The target was an endolysin.

Target sequence: MKSAFEKRALKKDVKPGAIMYEVFCVNGKKAEMGSKMIVTGFPRMHRGIGLFAKCITLYKDWDCHAEFSLDDRSMNGRNGYKFHAFFLTKEDAQAYIDEVNEDRLPPDMKERKEEQMKRKYPV

Starting minibinder sequence: GDPFEESKRLIKDLPPKDAKEFDKKRKATLNKFKRVVDSGKNGAAGVIEFIAEMSKLLKKYRKKAYGQ

Backbone model:
């Protein structure tokens, strides 16, 4: 079975009304379930930055309006440098979280994790 | 431009009675949208309707708060 990361939402899934489950994961170290998101627009190019889409997150009694980067979530043609991702189901999001937190990522993703940790901070 | 920030500003700027009325109607509109989202049906139509309803609500109370 390939990694749960392969089940992530992609550009083709980004359309008004789509529901997505966010996973926060910096440098492949710790993954956490984020907000449930409702996509409100199609992907649009921000020149010099990348592909973005509008969404609503629902928090308590509020509709928080935001944009997200498809490139940052590895949704646009290839894996980015980050381990953030969206999923179409909560189950697939949790499976990915478990892979990260239990250190069960496949070799290519473990290599990405190690590479990102090395450059993390010469600051 | 941001409906979230405008809603917060309206609650502060409206007379107390109107602010309470606006917030009640805002929450009702949001709860209707939440039910559509939770149903898993009519997602795109639900988004369009929510945006339209919220825009209409903001327009009404923007006029009450600022005269335009």
């Amino acid at each position: 079975m390939k990694s749960a990361f392969e089940k992530r939402a992609l550009k083709k899934d980004v359309k008004p009304g789509a529901i997505m489950y966010e996973v926060f994961c910096v440098n492949g170290k710790k993954a956490e379930m984020g907000s449930k998101m409702i996509v409100t627009g199609f992907p649009r190019m921000h020149r010099g930055i990348g592909l973005f889409a509008k969404c609503i997150t629902l928090y308590k009694d509020w509709d928080c309006h935001a944009e997200f980067s498809l490139d940052d979530r590895s949704m646009n043609g290839r894996n980015g440098y980050k381990f953030h991702a969206f999923f179409l189901t909560k189950e697939d999001a949790q499976a990915y979280i478990d892979e990260v937190n239990e250190d069960r990522l496949p070799p290519d993703m473990k290599e990405r994790k190690e590479e990102q940790m090395k450059r993390k901070y010469p600051v | 431009g941001d409906p979230f920030e405008e809603s917060k500003r309206l609650i502060k700027d409206l007379p107390p009675k109107d602010a309470k009325e606006f917030d009640k109607k805002r929450k009702a509109t949001l709860n209707k949208f939440k039910r559509v989202v939770d149903s898993g049906k009519n997602g795109a139509a639900g988004v369009i309707e929510f945006i339209a309803e919220m825009s209409k609500l903001l327009k009404k109370y923007r006029k009450k708060a600022y005269g335009q």

All structures were computed rather than measured, as was every judgement of whether a substitution strengthened, weakened or maintained binding.

## Design 1: G43->H

In the binder's third helix, G43 lay at the edge of contact with target G17. With histidine there, the design was predicted to bind worse than the start, which remained the running best. No reliable pose was obtained, and the imidazole ring may have fitted poorly so near the target backbone.

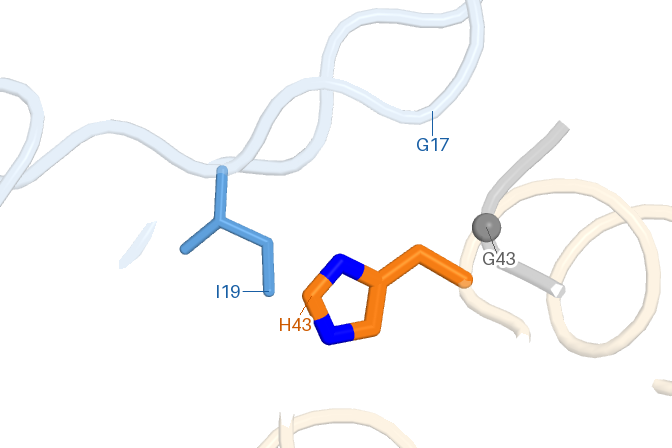
G43->H is shown near target G17 and I19, with the old side chain gray, the new one orange and target residues blue. Each close-up shows one of several predicted models, with close polar atoms joined by dashes; a bond that most other predictions lack is treated as absent in the text.

## Design 2: R26->L

Leucine replaced R26 of the binder's second helix, which hydrogen-bonded to the backbone of target D61 and rested against W62. The result was a far poorer predicted binder, with no dependable placement. Leucine's side chain cannot donate a hydrogen bond, so the substitution probably removed a polar anchor.

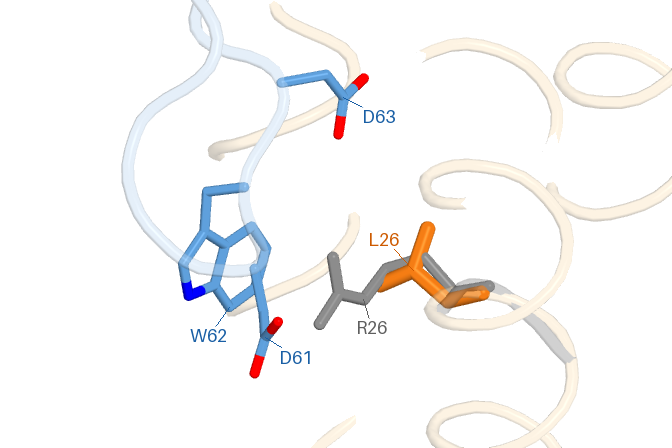
R26->L is overlaid on the earlier pose beside target D61, W62 and D63.

## Design 3: D38->W

Binder D38, in the second helix, formed a salt bridge with target K36. Its replacement by tryptophan was far inferior by the score. The complex could not be modelled with confidence, but a bulky neutral ring would forfeit the charge pairing and might crowd the site.

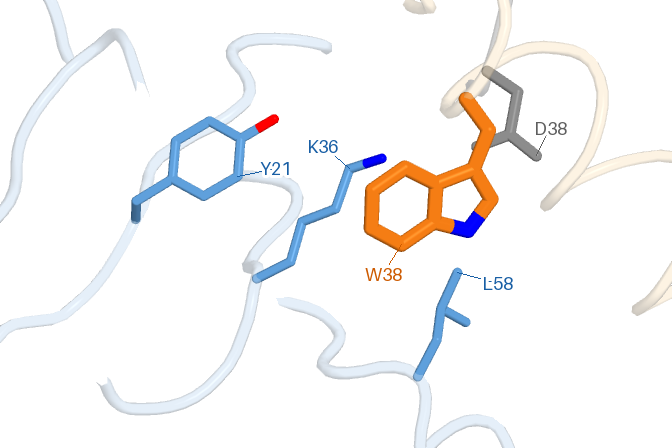
D38->W is overlaid on the earlier pose near target Y21, K36 and L58.

## Design 4: F50->A

Alanine replaced F50, whose ring extended from the binder's third helix to target I56 and D63. This design was predicted to bind far worse, and its pose was uncertain. A methyl group was presumably too short to span the gap.

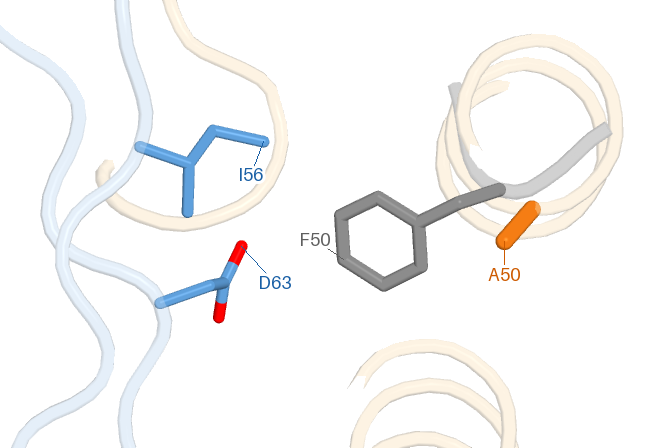
F50->A is overlaid on the earlier pose with target I56 and D63.

## Design 5: F4->M

In the binder's first helix, F4 lay against target W62 and C64. Substituting methionine gave a far better predicted binder, which became the running best. M4 kept both partners, while binder I11 eased away from W62. The contacts alone did not explain the gain, although a flexible thioether may follow this surface better than a rigid ring.

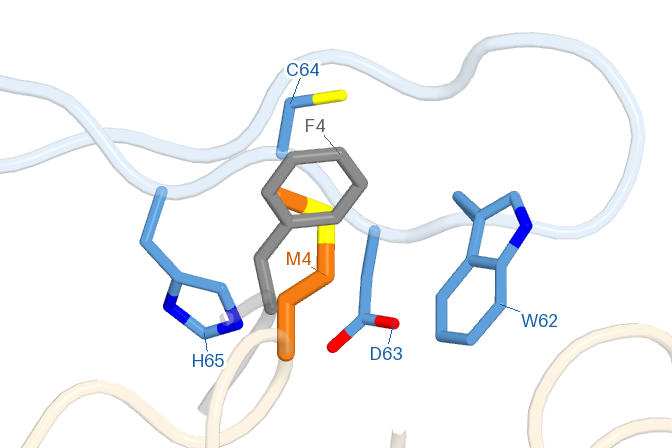
F4->M is shown with target W62, D63, C64 and H65.

## Design 6: L30->S

Serine was introduced into design 5 at L30, a second-helix residue that sat against target D61, W62 and D63. By the score, the variant was far inferior. No convincing pose emerged, plausibly because a small polar side chain left this stretch of the target unsupported.

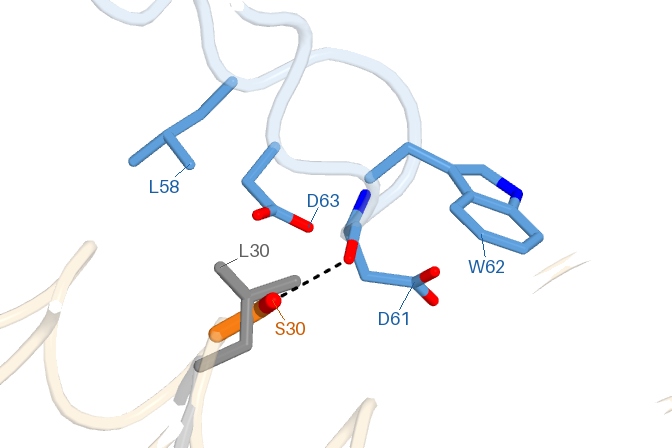
L30->S is shown among target L58, D61, W62 and D63.

## Design 7: F50->Y

Binder F50, still touching target I56 and D63, was changed to tyrosine. Predicted binding was about the same, and design 5 remained the running best. Y50 preserved the packing and added a hydrogen bond to D63, whose benefit may have been offset by the cost of removing water from the hydroxyl.

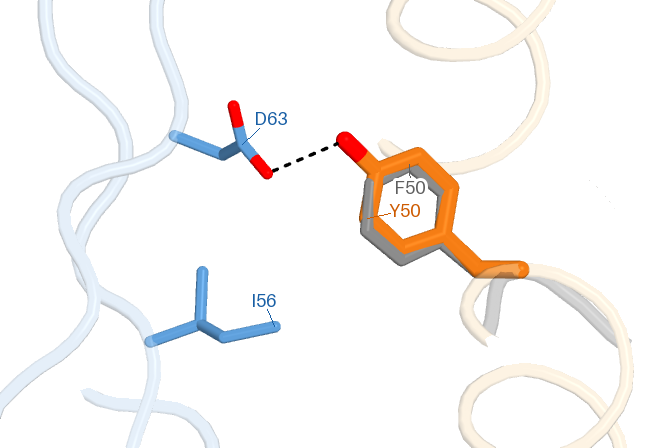
F50->Y is shown beside target I56 and D63.

## Design 8: M4->V, F33->E and G43->Y

Valine replaced binder M4, which touched target W62 and C64; glutamate replaced second-helix F33, which lay on target L58; and tyrosine replaced G43, which grazed target G17. The combination was predicted to bind far worse and could not be placed reliably. A charge beside nonpolar L58 was one plausible cause, but the individual effects were not separated.

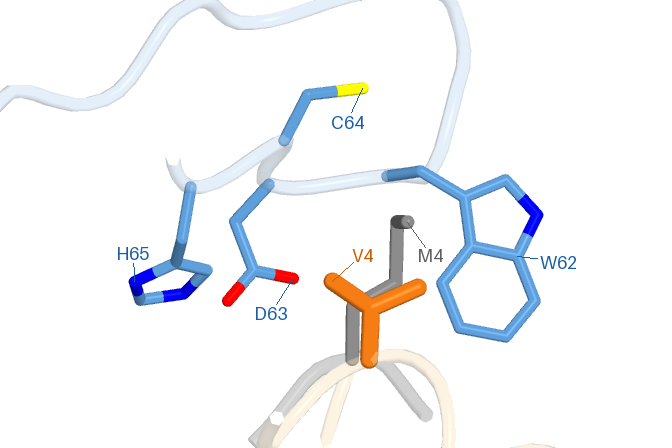
M4->V is overlaid on the earlier pose near target W62, D63, C64 and H65.

## Design 9: F50->I

Isoleucine took the place of the binder's F50 ring against target I56 and D63. The design was a poorer predicted binder than the running best. I50 made no lasting contact with the target, and the pose shifted. The backbone of binder V37 gained a hydrogen bond to target Y21, but binder L30, K34 and V47 lost contacts with target D61, K60 and T40, respectively. Together with the alanine and tyrosine variants, this suggested that the position needed an aromatic ring's reach.

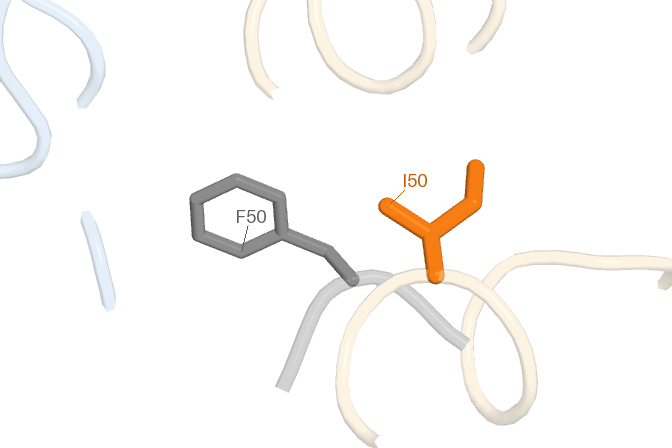
F50->I is shown with the old binder laid onto the new pose.

## Design 10: I11->L

Binder I11, in the first helix, only brushed target W62 in the running best. The leucine variant was inferior by the score. L11 nevertheless settled against W62, binder K34 gained a hydrogen bond to the backbone of target Y59, and binder V37 reached target L58. These added contacts did not account for the decline.

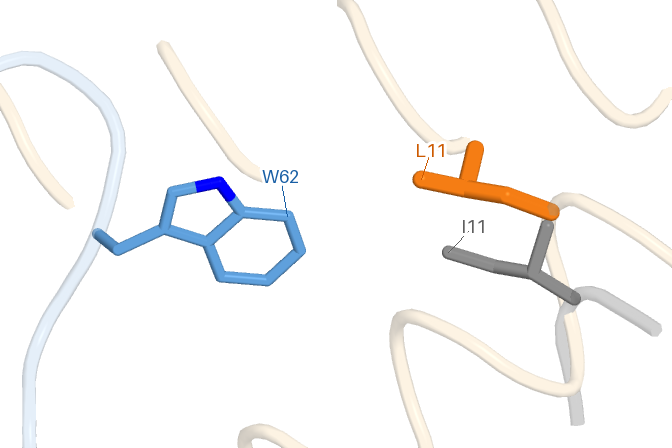
I11->L is shown next to target W62.

## Design 11: M4->W

Tryptophan replaced binder M4 against target W62 and C64, and the design was predicted to bind far worse. W4 retained both partners, binder I11 closed on W62, and the extra K34 and V37 contacts of design 10 reappeared. Since phenylalanine had also trailed methionine, this site probably suited a slender, flexible chain better than a ring.

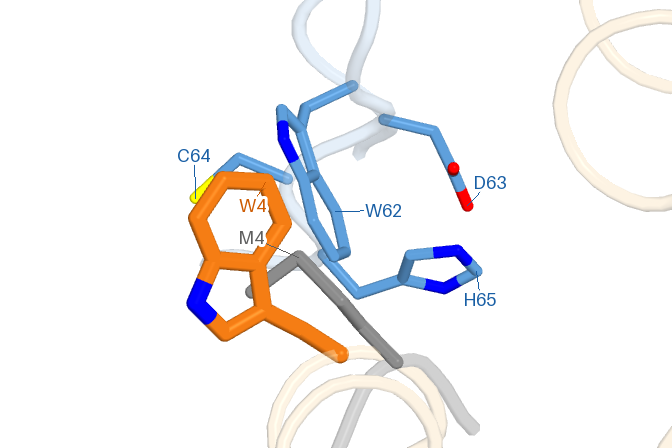
M4->W is shown with target W62, D63, C64 and H65.

## Design 12: F33->S

Binder F33, which covered target L58, was reduced to serine. This gave a far poorer predicted binder with no well-defined pose. Serine probably could not replace the nonpolar surface that the ring offered to the target's strand.

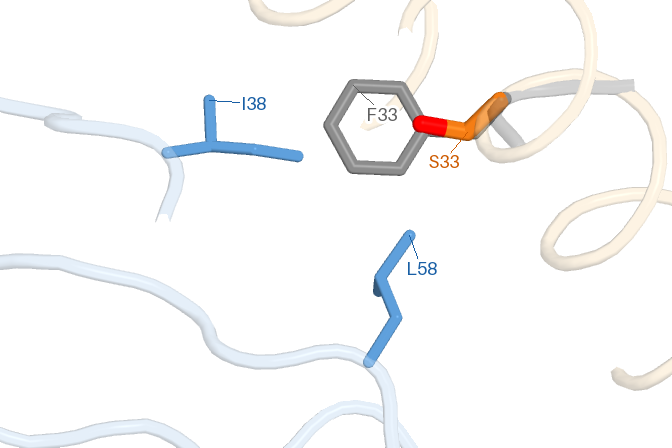
F33->S is shown near target I38 and L58.

## Design 13: V37->E, G43->H and F50->I

Glutamate replaced second-helix V37, which touched target I19 and I38. Histidine also replaced binder G43, near target G17, and isoleucine replaced binder F50, on target I56 and D63. The design was far inferior by the score, and its placement was unresolved. G43->H and F50->I had each been unfavorable alone; a carboxylate facing the target's isoleucines may have added to the penalty.

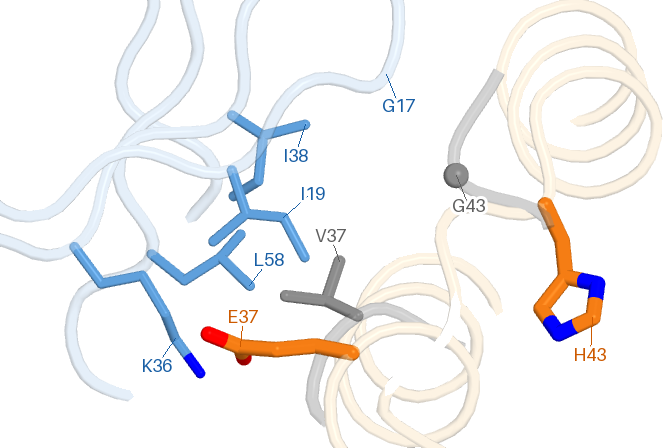
V37->E and G43->H are overlaid on the earlier pose with target G17, I19, K36, I38 and L58.

## Design 14: M54->Q

M54, in the binder's third helix, had no persistent contact with the target. With glutamine there, the design was predicted to bind better and succeeded design 5 as the running best. Q54 hydrogen-bonded to target D63, and binder I11 again lay against target W62. The amide likely helped by offering the aspartate a donor that methionine lacked.

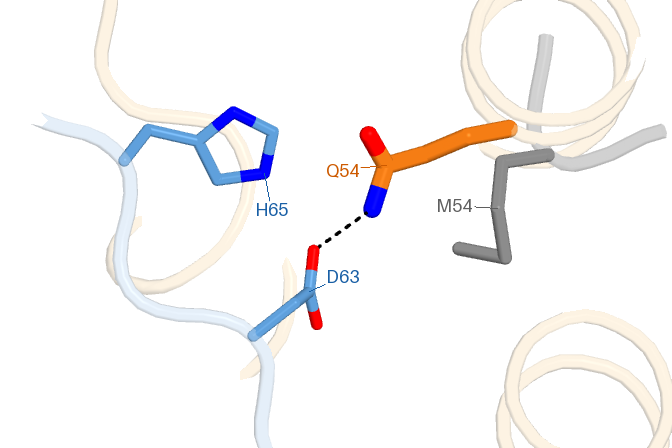
M54->Q is shown beside target D63 and H65.

## Design 15: K8->L, L30->W and K34->F

In design 14, leucine replaced first-helix K8, which lay along target W62, and tryptophan replaced L30, on target D61, W62 and D63. Phenylalanine replaced second-helix K34, which touched target L58 and hydrogen-bonded to the K60 backbone. The result was a far poorer predicted binder, lacking a trustworthy pose. Crowding at position 30 or loss of the hydrogen bond could have contributed, though neither was isolated.

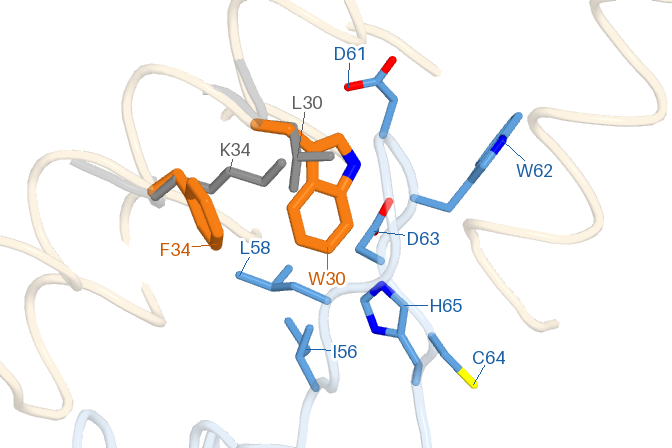
L30->W and K34->F are overlaid on the earlier pose near target I56, L58 and D61 through H65.

## Design 16: K8->I, R26->Y and L30->M

Binder K8, R26 and L30 became isoleucine, tyrosine and methionine. All had touched target W62, with R26 also bonding to the D61 backbone and L30 meeting D61 and D63. The design was predicted to bind far worse, and no clear binding mode emerged. Reshaping so much of the surface around W62 probably spoiled the fit, with the loss of arginine a suspect given design 2.

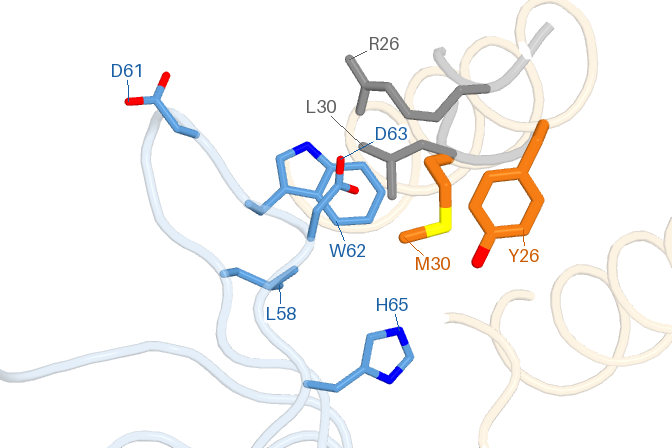
L30->M and R26->Y are shown with target L58, D61, W62, D63 and H65.

## Design 17: I11->L, T29->I and G43->V

Leucine replaced binder I11, on target W62; isoleucine replaced second-helix T29, which had no consistent target partner; and valine replaced G43, which skimmed target P16 and G17. The combination was superior by the score and became the running best. L11 stayed on W62, I29 still lacked a steady partner, and V43 rested against G17. Binder F33 and K34 lost their packing against target I38 and L58, respectively. Valine may have fitted where histidine had not, and isoleucine may have steadied its helix. No substitution could be credited individually, however, and I11->L alone had been unfavorable in an earlier background.

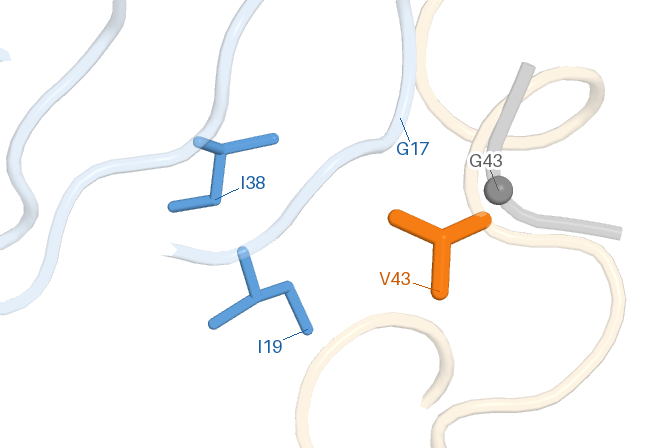
G43->V is shown near target G17, I19 and I38.

## What the predictions favored

Design 17 was the best overall and a far better predicted binder than the start, carrying F4->M, I11->L, T29->I, G43->V and M54->Q.

Final sequence: GDPMEESKRLLKDLPPKDAKEFDKKRKAILNKFKRVVDSGKNVAAGVIEFIAEQSKLLKKYRKKAYGQ

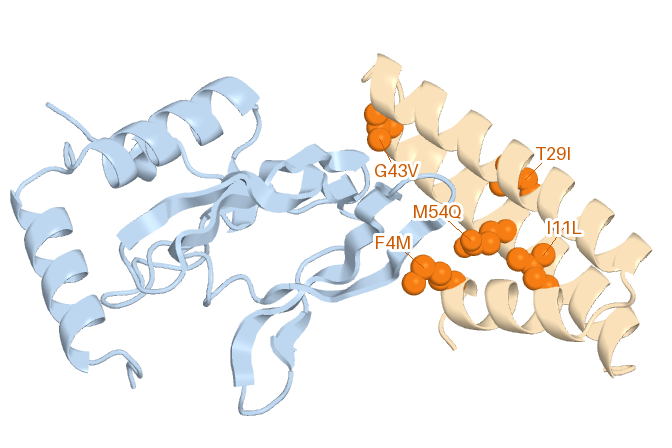
The whole final complex is shown with the target pale blue, the binder pale orange and side chains that differ from the start as orange spheres.

The predictions favored a binder that enclosed target W62, as M4, S7, K8, L11, R26 and L30 did in the confidently modelled final interface. Flexible methionine was preferred at position 4 and leucine at 30. Against target I56 and L58, the binder relied on aromatic rings, with phenylalanine at 33 and phenylalanine or tyrosine at 50. Compact valines at 37, 43 and 47 met target I38, G17 and T40.

The favored polar residues had specific partners. Binder R26 and K34 bonded to the target backbone at D61 and K60, Q54 bonded to target D63, and K27 and D38 paired with the charges of target D61 and K36.

The predictions disfavored rings at binder position 4, serine at 30 or 33, histidine at 43, alanine or isoleucine at 50, and hydrophobic replacements for R26 or D38. Additional contacts did not by themselves make a better predicted binder.